Client: My starting design is a nanobody against the UPF0102 protein HY57_06260 from Xanthomonadales.

Target sequence: MRAAGAAFEQRACVELQRAGFVLLDRNYTTRYGELDLVMLEGDTVVFVEVRHRLHASHGGAAASVTASKQARLVAAAQLWLSTHPKHAQHACRFDVVSYDGAGANARMAHWRHAFESC

Starting nanobody: EVQLVESGGGLVQPGGSLRLSCAASGFTISSMAMAWYRQAPGKGRELVAGILIWGGTHYADSVKGRFTISRDNAKNTLYLQMNSLRPEDTAVYYCAAIGLRLGSGSGAAHWGQGTLVTVSS

A model of the two together, with the target as the first chain:
Amino acid sequence: MRAAGAAFEQRACVELQRAGFVLLDRNYTTRYGELDLVMLEGDTVVFVEVRHRLHASHGGAAASVTASKQARLVAAAQLWLSTHPKHAQHACRFDVVSYDGAGANARMAHWRHAFESC
Amino acid sequence: EVQLVESGGGLVQPGGSLRLSCAASGFTISSMAMAWYRQAPGKGRELVAGILIWGGTHYADSVKGRFTISRDNAKNTLYLQMNSLRPEDTAVYYCAAIGLRLGSGSGAAHWGQGTLVTVSS
Repeated sequence: MRAAGAAFEQRACVELQRAGFVLLDRNYTTRYGELDLVMLEGDTVVFVEVRHRLHASHGGAAASVTASKQARLVAAAQLWLSTHPKHAQHACRFDVVSYDGAGANARMAHWRHAFESC
Repeated sequence: EVQLVESGGGLVQPGGSLRLSCAASGFTISSMAMAWYRQAPGKGRELVAGILIWGGTHYADSVKGRFTISRDNAKNTLYLQMNSLRPEDTAVYYCAAIGLRLGSGSGAAHWGQGTLVTVSS
């Protein structure tokens, strides 16, 4: 699963907003890691990693995020929360939105609580 | 129970130095991101400095080069060394632990009661 381009990130943002999420930030980049989308669902801050794979495989765990990538996402999230103190009291989680396939026909899957901090 | 107790504030002249301490209990400070915030009269609370679990540090532009955040894991204590103090550094300074408890349903920011720093001639 590769990181998605801007088109898939925008598509994920729109789909999550239709589901009632509110966008707080996007493309938050630090020397420790990057956050694709930072969303609010109710009182929960949701850090969303958007991924794209051109060909779905029938044998893989398509939404998995490596331990190395998870550590970078956690570091970036900690920095984001430290710089946005009004949200630091909210619950938070990491979600993955995956797209399998090409173009407009790529199939979206939303993996809630995709990983825990180590 | 998580507790954070700040100390080391006081009155200091411009150009002076202070070291703030934040004694933590109820958790190991290396297990959470830690930060110092400040709030001047009539203003919102702003980040001063932070230290991530993996040791990376970050600073507000207004304090870079003058302030240093550090921690002593053996003493379970967070520090803020403040040098070249200016009147605009006058504020109540707060220690915070920024928890990232994934799956727990709570973002567990814990705050101390604050320590006053006054920079005045």

How does it sit?

Consultant: The structures and outcomes here all come from computation, with no experimental test behind them. The nanobody lies along a target helix, with A33 of CDR1 and L52 and I53 of CDR2 gathered around target Q78. Binder Y37 and H58 hydrogen-bond to target S82. In CDR3, I98 meets target L81, while L100 and L102 reach target C92 and F94.

Client: The first trial pairs the binder substitutions W54P and G56A in CDR2. W54 rests against target V74 and A75, and G56 grazes target Y32. What happens?

Consultant: The ranking is about level, so the starting design stays. P54 has no steady contact, and binder H58 loses its hydrogen bond to target S82. However, A56 and H58 now meet target Y32, and the backbone of binder I53 bonds to target Q78. The gains and losses may cancel.

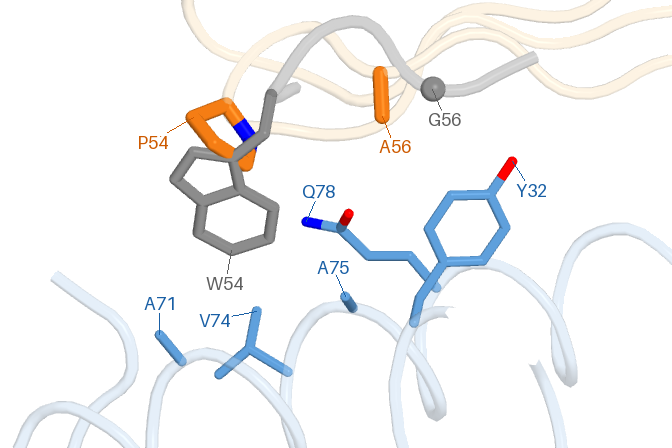
W54P and G56A beside target Y32, V74, A75 and Q78, with old side chains gray, new ones orange and target residues blue. Only one of the repeated predictions is pictured each time, with dashes for its possible hydrogen bonds; the text counts only contacts that most of the models share.

Client: What about G103R in CDR3, where the glycine just brushes target E116?

Consultant: The modelled interaction is essentially unchanged, and the substitution is not kept. R103 lies against target E116 without a salt bridge. Binder A109 gains target Q89 while L100 loses target A77, plausibly an even trade.

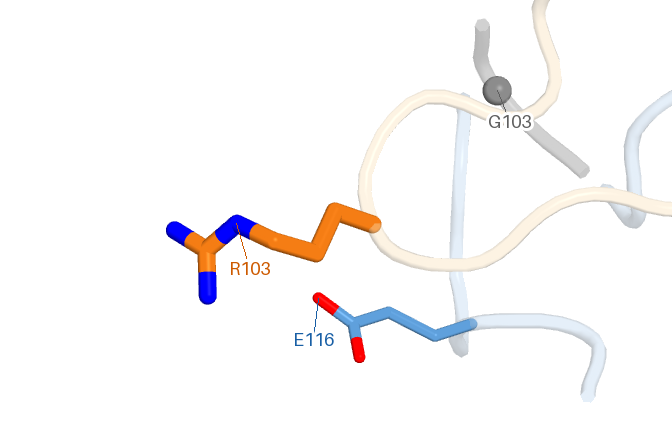
G103R beside target E116, with the old binder overlaid on the new pose.

Client: Nearby, G105 lightly touches target A91. How does G105E fare?

Consultant: It ranks worse. The variant cannot be placed reliably, so contacts offer no explanation. The loop may need glycine's flexibility, or may tolerate a negative charge poorly here.

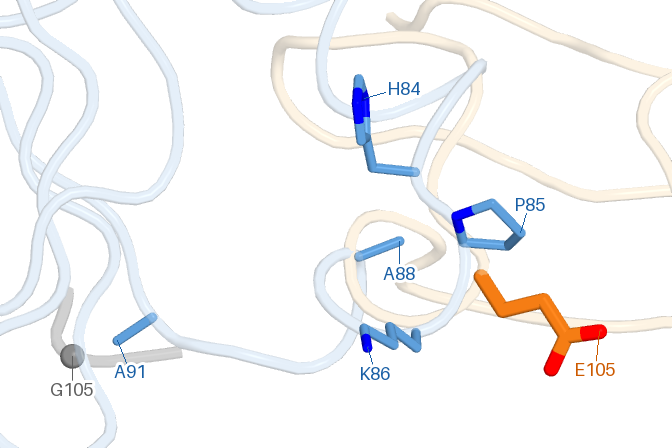
G105E overlaid on the earlier pose, near target K86, A88 and A91.

Client: Next come I53T and S104H together. I53 sits against target Q78, and S104 in CDR3 has no steady partner.

Consultant: The modelled interaction gets stronger, and both substitutions carry forward. T53 stays against target Q78 and hydrogen-bonds to it through both backbone and side chain, while the H104 backbone bonds to target S117. Binder W54 trades target V74 for Y32. Threonine's hydroxyl probably suits the glutamine amide, but neither substitution can be credited alone.

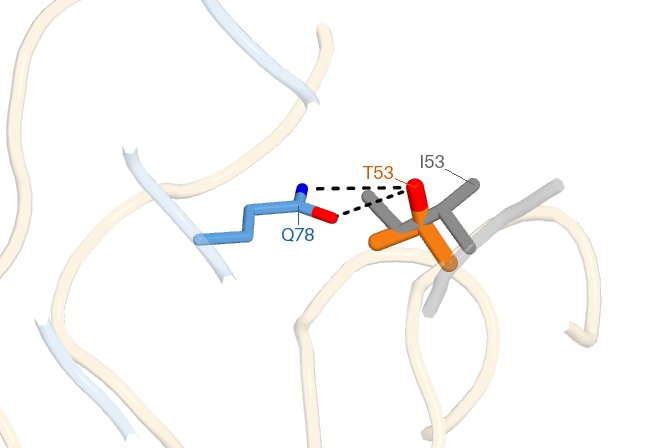
I53T beside target Q78.

Client: And L52S with I98V? L52 contacts target Y32 and Q78, and I98 contacts target L81 and S82.

Consultant: That pair ranks far worse than the best design so far, and no dependable pose emerges. Both substitutions shorten hydrophobic side chains, which may leave gaps against the helix, though their effects cannot be separated.

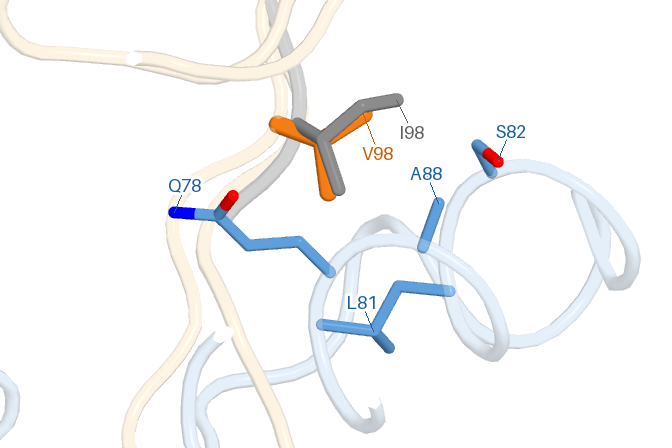
I98V overlaid on the earlier pose, near target Q78, L81, S82 and A88.

Client: L100 in CDR3 nestles among target Q78, L81, C92, F94 and S117. What does L100H do?

Consultant: It is computed to be favorable and joins the best design so far. The pose shifts, leaving H100 only skimming target Q89, H90 and C118. Binder Y37 and L47 gain packing against target S82, and A96 against target Q89, while T53 and W54 lose some packing. The benefit may come from reseating the whole nanobody, since histidine's own contacts are slight.

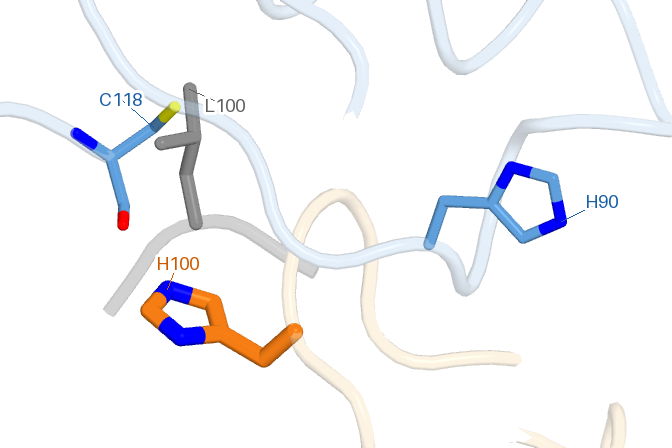
L100H near target H90 and C118, with the old binder overlaid on the new pose.

Client: How about A33L in CDR1? The alanine lies against target Q78.

Consultant: The modelled interaction gets much weaker, and the nanobody's placement becomes uncertain. Leucine may be too large for a position so close to the helix.

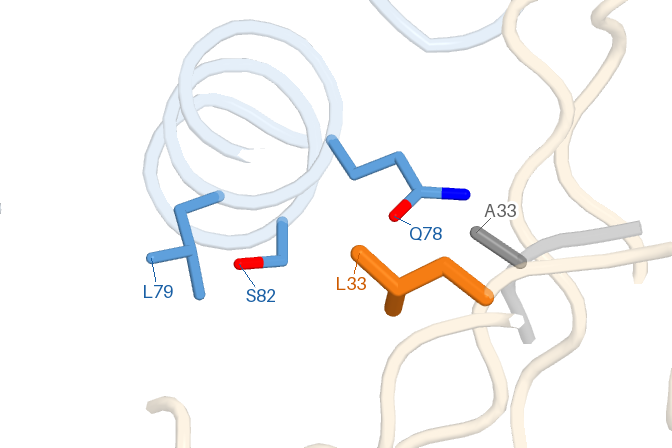
A33L near target Q78, L79 and S82.

Client: Another trial combines G107S and A108F in CDR3. G107 grazes target D43, and A108 has no lasting contact.

Consultant: Together they are computed to be strongly unfavorable. In a shifted pose, S107 only brushes target H90, A91 and C92, and F108 finds no steady partner. Binder W54 regains target A75, but A96 loses target Q89. An altered loop shape could be responsible, through either substitution.

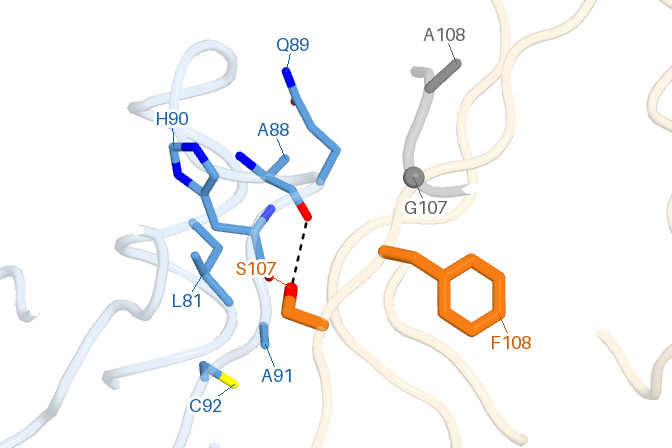
G107S and A108F near target Q89, H90, A91 and C92, with the old binder overlaid on the new pose.

Client: H110, also in CDR3, makes glancing contact with target Q89. What follows from H110L?

Consultant: A far worse ranking. L110 does settle against target Q89, and binder W54 reaches target A75. But binder A96 loses Q89, and T53 loses both hydrogen bonds to target Q78. The local gain seems to come at the expense of more useful contacts.

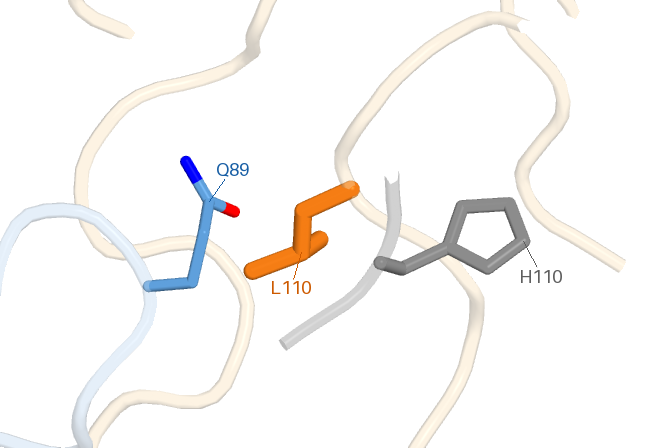
H110L beside target Q89, with the old binder overlaid on the new pose.

Client: What about L52N alone? In the best design so far, L52 touches target Y32, A75 and Q78.

Consultant: This is computed to be highly unfavorable, with no trustworthy pose. Asparagine is close to leucine in size but polar. Along with the earlier pair containing serine, this suggests that the target's tyrosine ring and alanine methyl prefer a hydrophobic neighbor.

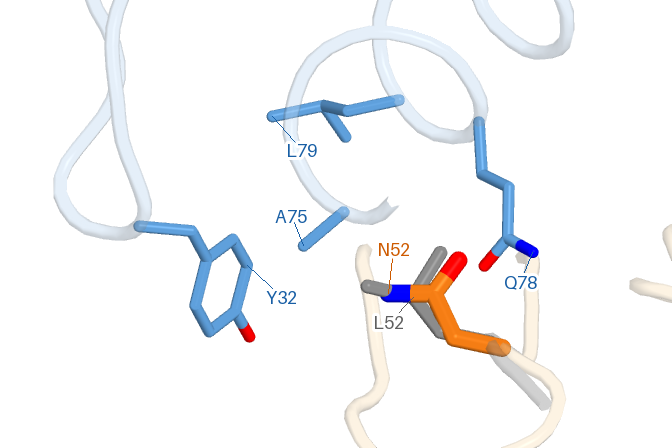
L52N overlaid on the earlier pose, near target Y32, A75, Q78 and L79.

Client: And A33V, at the alanine facing target Q78?

Consultant: It ranks far worse. V33 still meets Q78, but the pose moves. Despite gains elsewhere, binder L47, A96 and I98 lose target S82, Q89 and L81, respectively. Even a small branched side chain seems enough to unseat the nanobody.

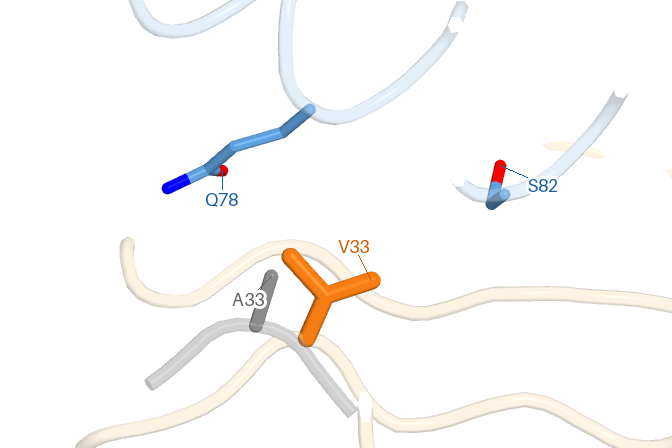
A33V near target Q78 and S82.

Client: Suppose A33L comes with L52Q. Both original residues contact target Q78, and L52 also meets target Y32 and A75.

Consultant: The modelled interaction gets far weaker. L33 presses against target Q78 and S82 in a shifted pose, while Q52 merely grazes target L79. Some contacts form elsewhere, but binder T53 loses its hydrogen bonds to Q78. Crowding at 33 and lost hydrophobic packing at 52 may both contribute.

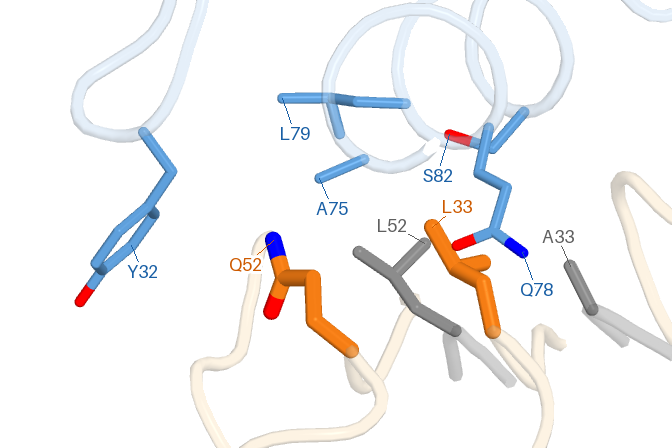
L52Q and A33L near target Y32, A75, Q78, L79 and S82.

Client: I98 in CDR3 leans on target L81 and S82. How does I98L compare?

Consultant: It ranks far worse, and its position on the target is unresolved. Leucine has the same size and similar hydrophobicity but branches differently, so isoleucine's shape probably matters. The pair containing valine fits that reading too.

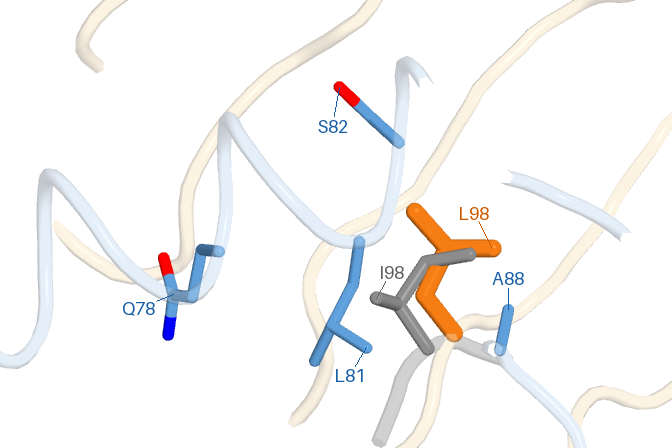
I98L overlaid on the earlier pose, near target Q78, L81, S82 and A88.

Client: W54 in CDR2 currently rests against target Y32. What happens with W54F?

Consultant: The modelled interaction gets stronger, making this the best design so far. F54 contacts both target Y32 and A75, and binder T53 regains packing against target Q78. In CDR3, G99 and H100 form backbone-to-backbone hydrogen bonds with target C92 and H90, respectively. The smaller ring may fit more neatly, letting both loops settle.

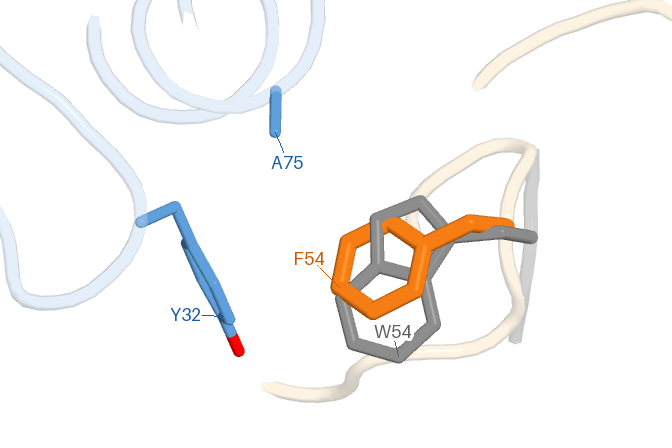
W54F beside target Y32 and A75.

Client: What about H100F? Besides its backbone bond with target H90, H100 now lies against target C118 and hydrogen-bonds to that residue's backbone.

Consultant: The substitution is computed to be unfavorable, so histidine stays. The pose shifts as F100 reaches target V74, A77, L81, C92, F94 and S117, much as leucine does earlier. Binder G99 loses its bond to C92, and L47 and A96 lose target T83 and Q89. Filling that largely hydrophobic patch seems to be worth less than the arrangement histidine permits.

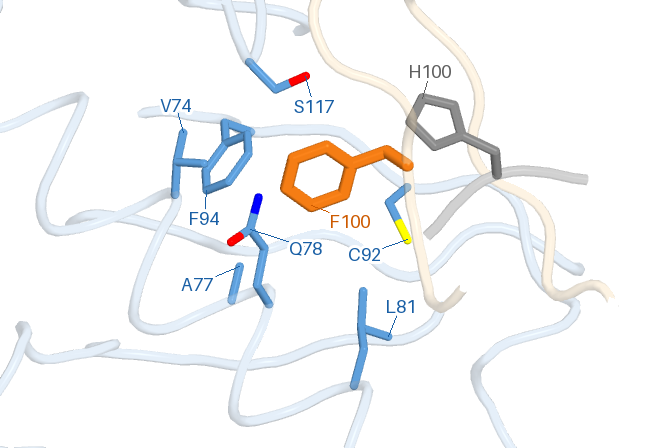
H100F near target V74, A77, L81, C92, F94 and S117.

Client: A33Q puts a polar side chain where alanine touches target Q78. How does it rank?

Consultant: Far worse. Q33 keeps the contact and adds a hydrogen bond to the Q78 backbone, but the nanobody moves. Binder L47, T53 and A96 lose packing against target T83, Q78 and Q89. The new bond apparently cannot pay for the extra bulk.

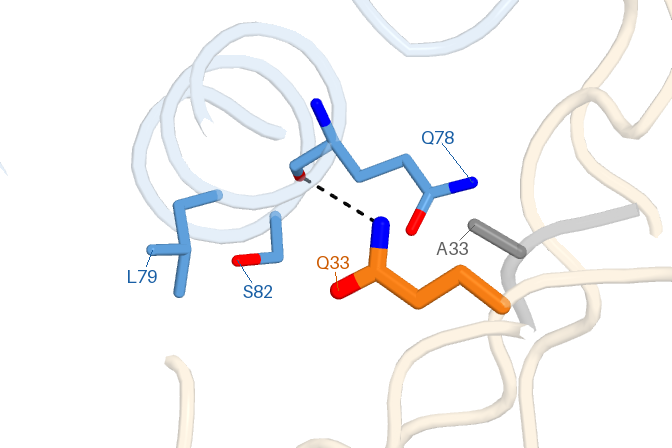
A33Q near target Q78, L79 and S82.

Client: And A33L with F54 in place? The alanine still sits against target Q78.

Consultant: Again the modelled interaction gets much weaker. L33 touches Q78 in a shifted pose, and although new contacts appear elsewhere, binder T53 loses both hydrogen bonds to it. Every replacement tried here is larger than alanine, which points to limited room.

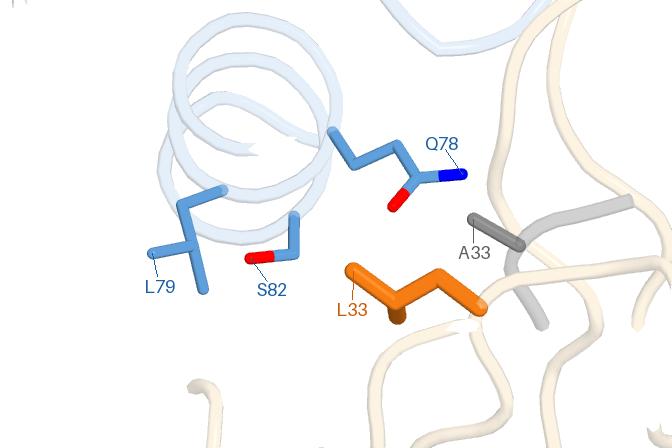
A33L with target Q78, L79 and S82.

Client: Which design comes out best overall?

Consultant: The one carrying I53T, W54F, L100H and S104H. It ranks far better than the start, and its interface is predicted with confidence.

Its sequence: EVQLVESGGGLVQPGGSLRLSCAASGFTISSMAMAWYRQAPGKGRELVAGILTFGGTHYADSVKGRFTISRDNAKNTLYLQMNSLRPEDTAVYYCAAIGHRLGHGSGAAHWGQGTLVTVSS

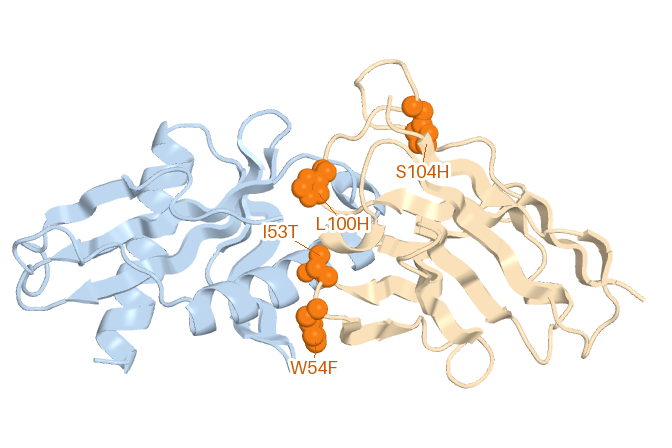
The whole final complex, with the target pale blue, the binder pale orange and side chains that differ from the start as orange spheres.

Client: So what does this target want from a binder?

Consultant: The predictions favor a close fit around target Q78, with a small alanine at binder position 33 and hydrophobic leucine at 52. Threonine at 53 supplies hydrogen bonds there, though its benefit is seen only together with H104. Phenylalanine at 54 suits target Y32 and A75. Farther along the helix, isoleucine at 98 fits target L81 and S82, while binder Y37, L47 and H58 also hold S82.

In CDR3, they favor histidine over leucine or phenylalanine at 100. In that arrangement, binder G99 and H100 bond to the target backbone, A96 meets target Q89, and R101 forms a salt bridge with target D43.

They argue against bulk at 33, polar residues at 52, altered branching at 98, glutamate at 105, leucine at 110 and the G107S and A108F pair. Above all, they disfavor adding contacts at one position when doing so disturbs the hydrogen bonds and packing elsewhere.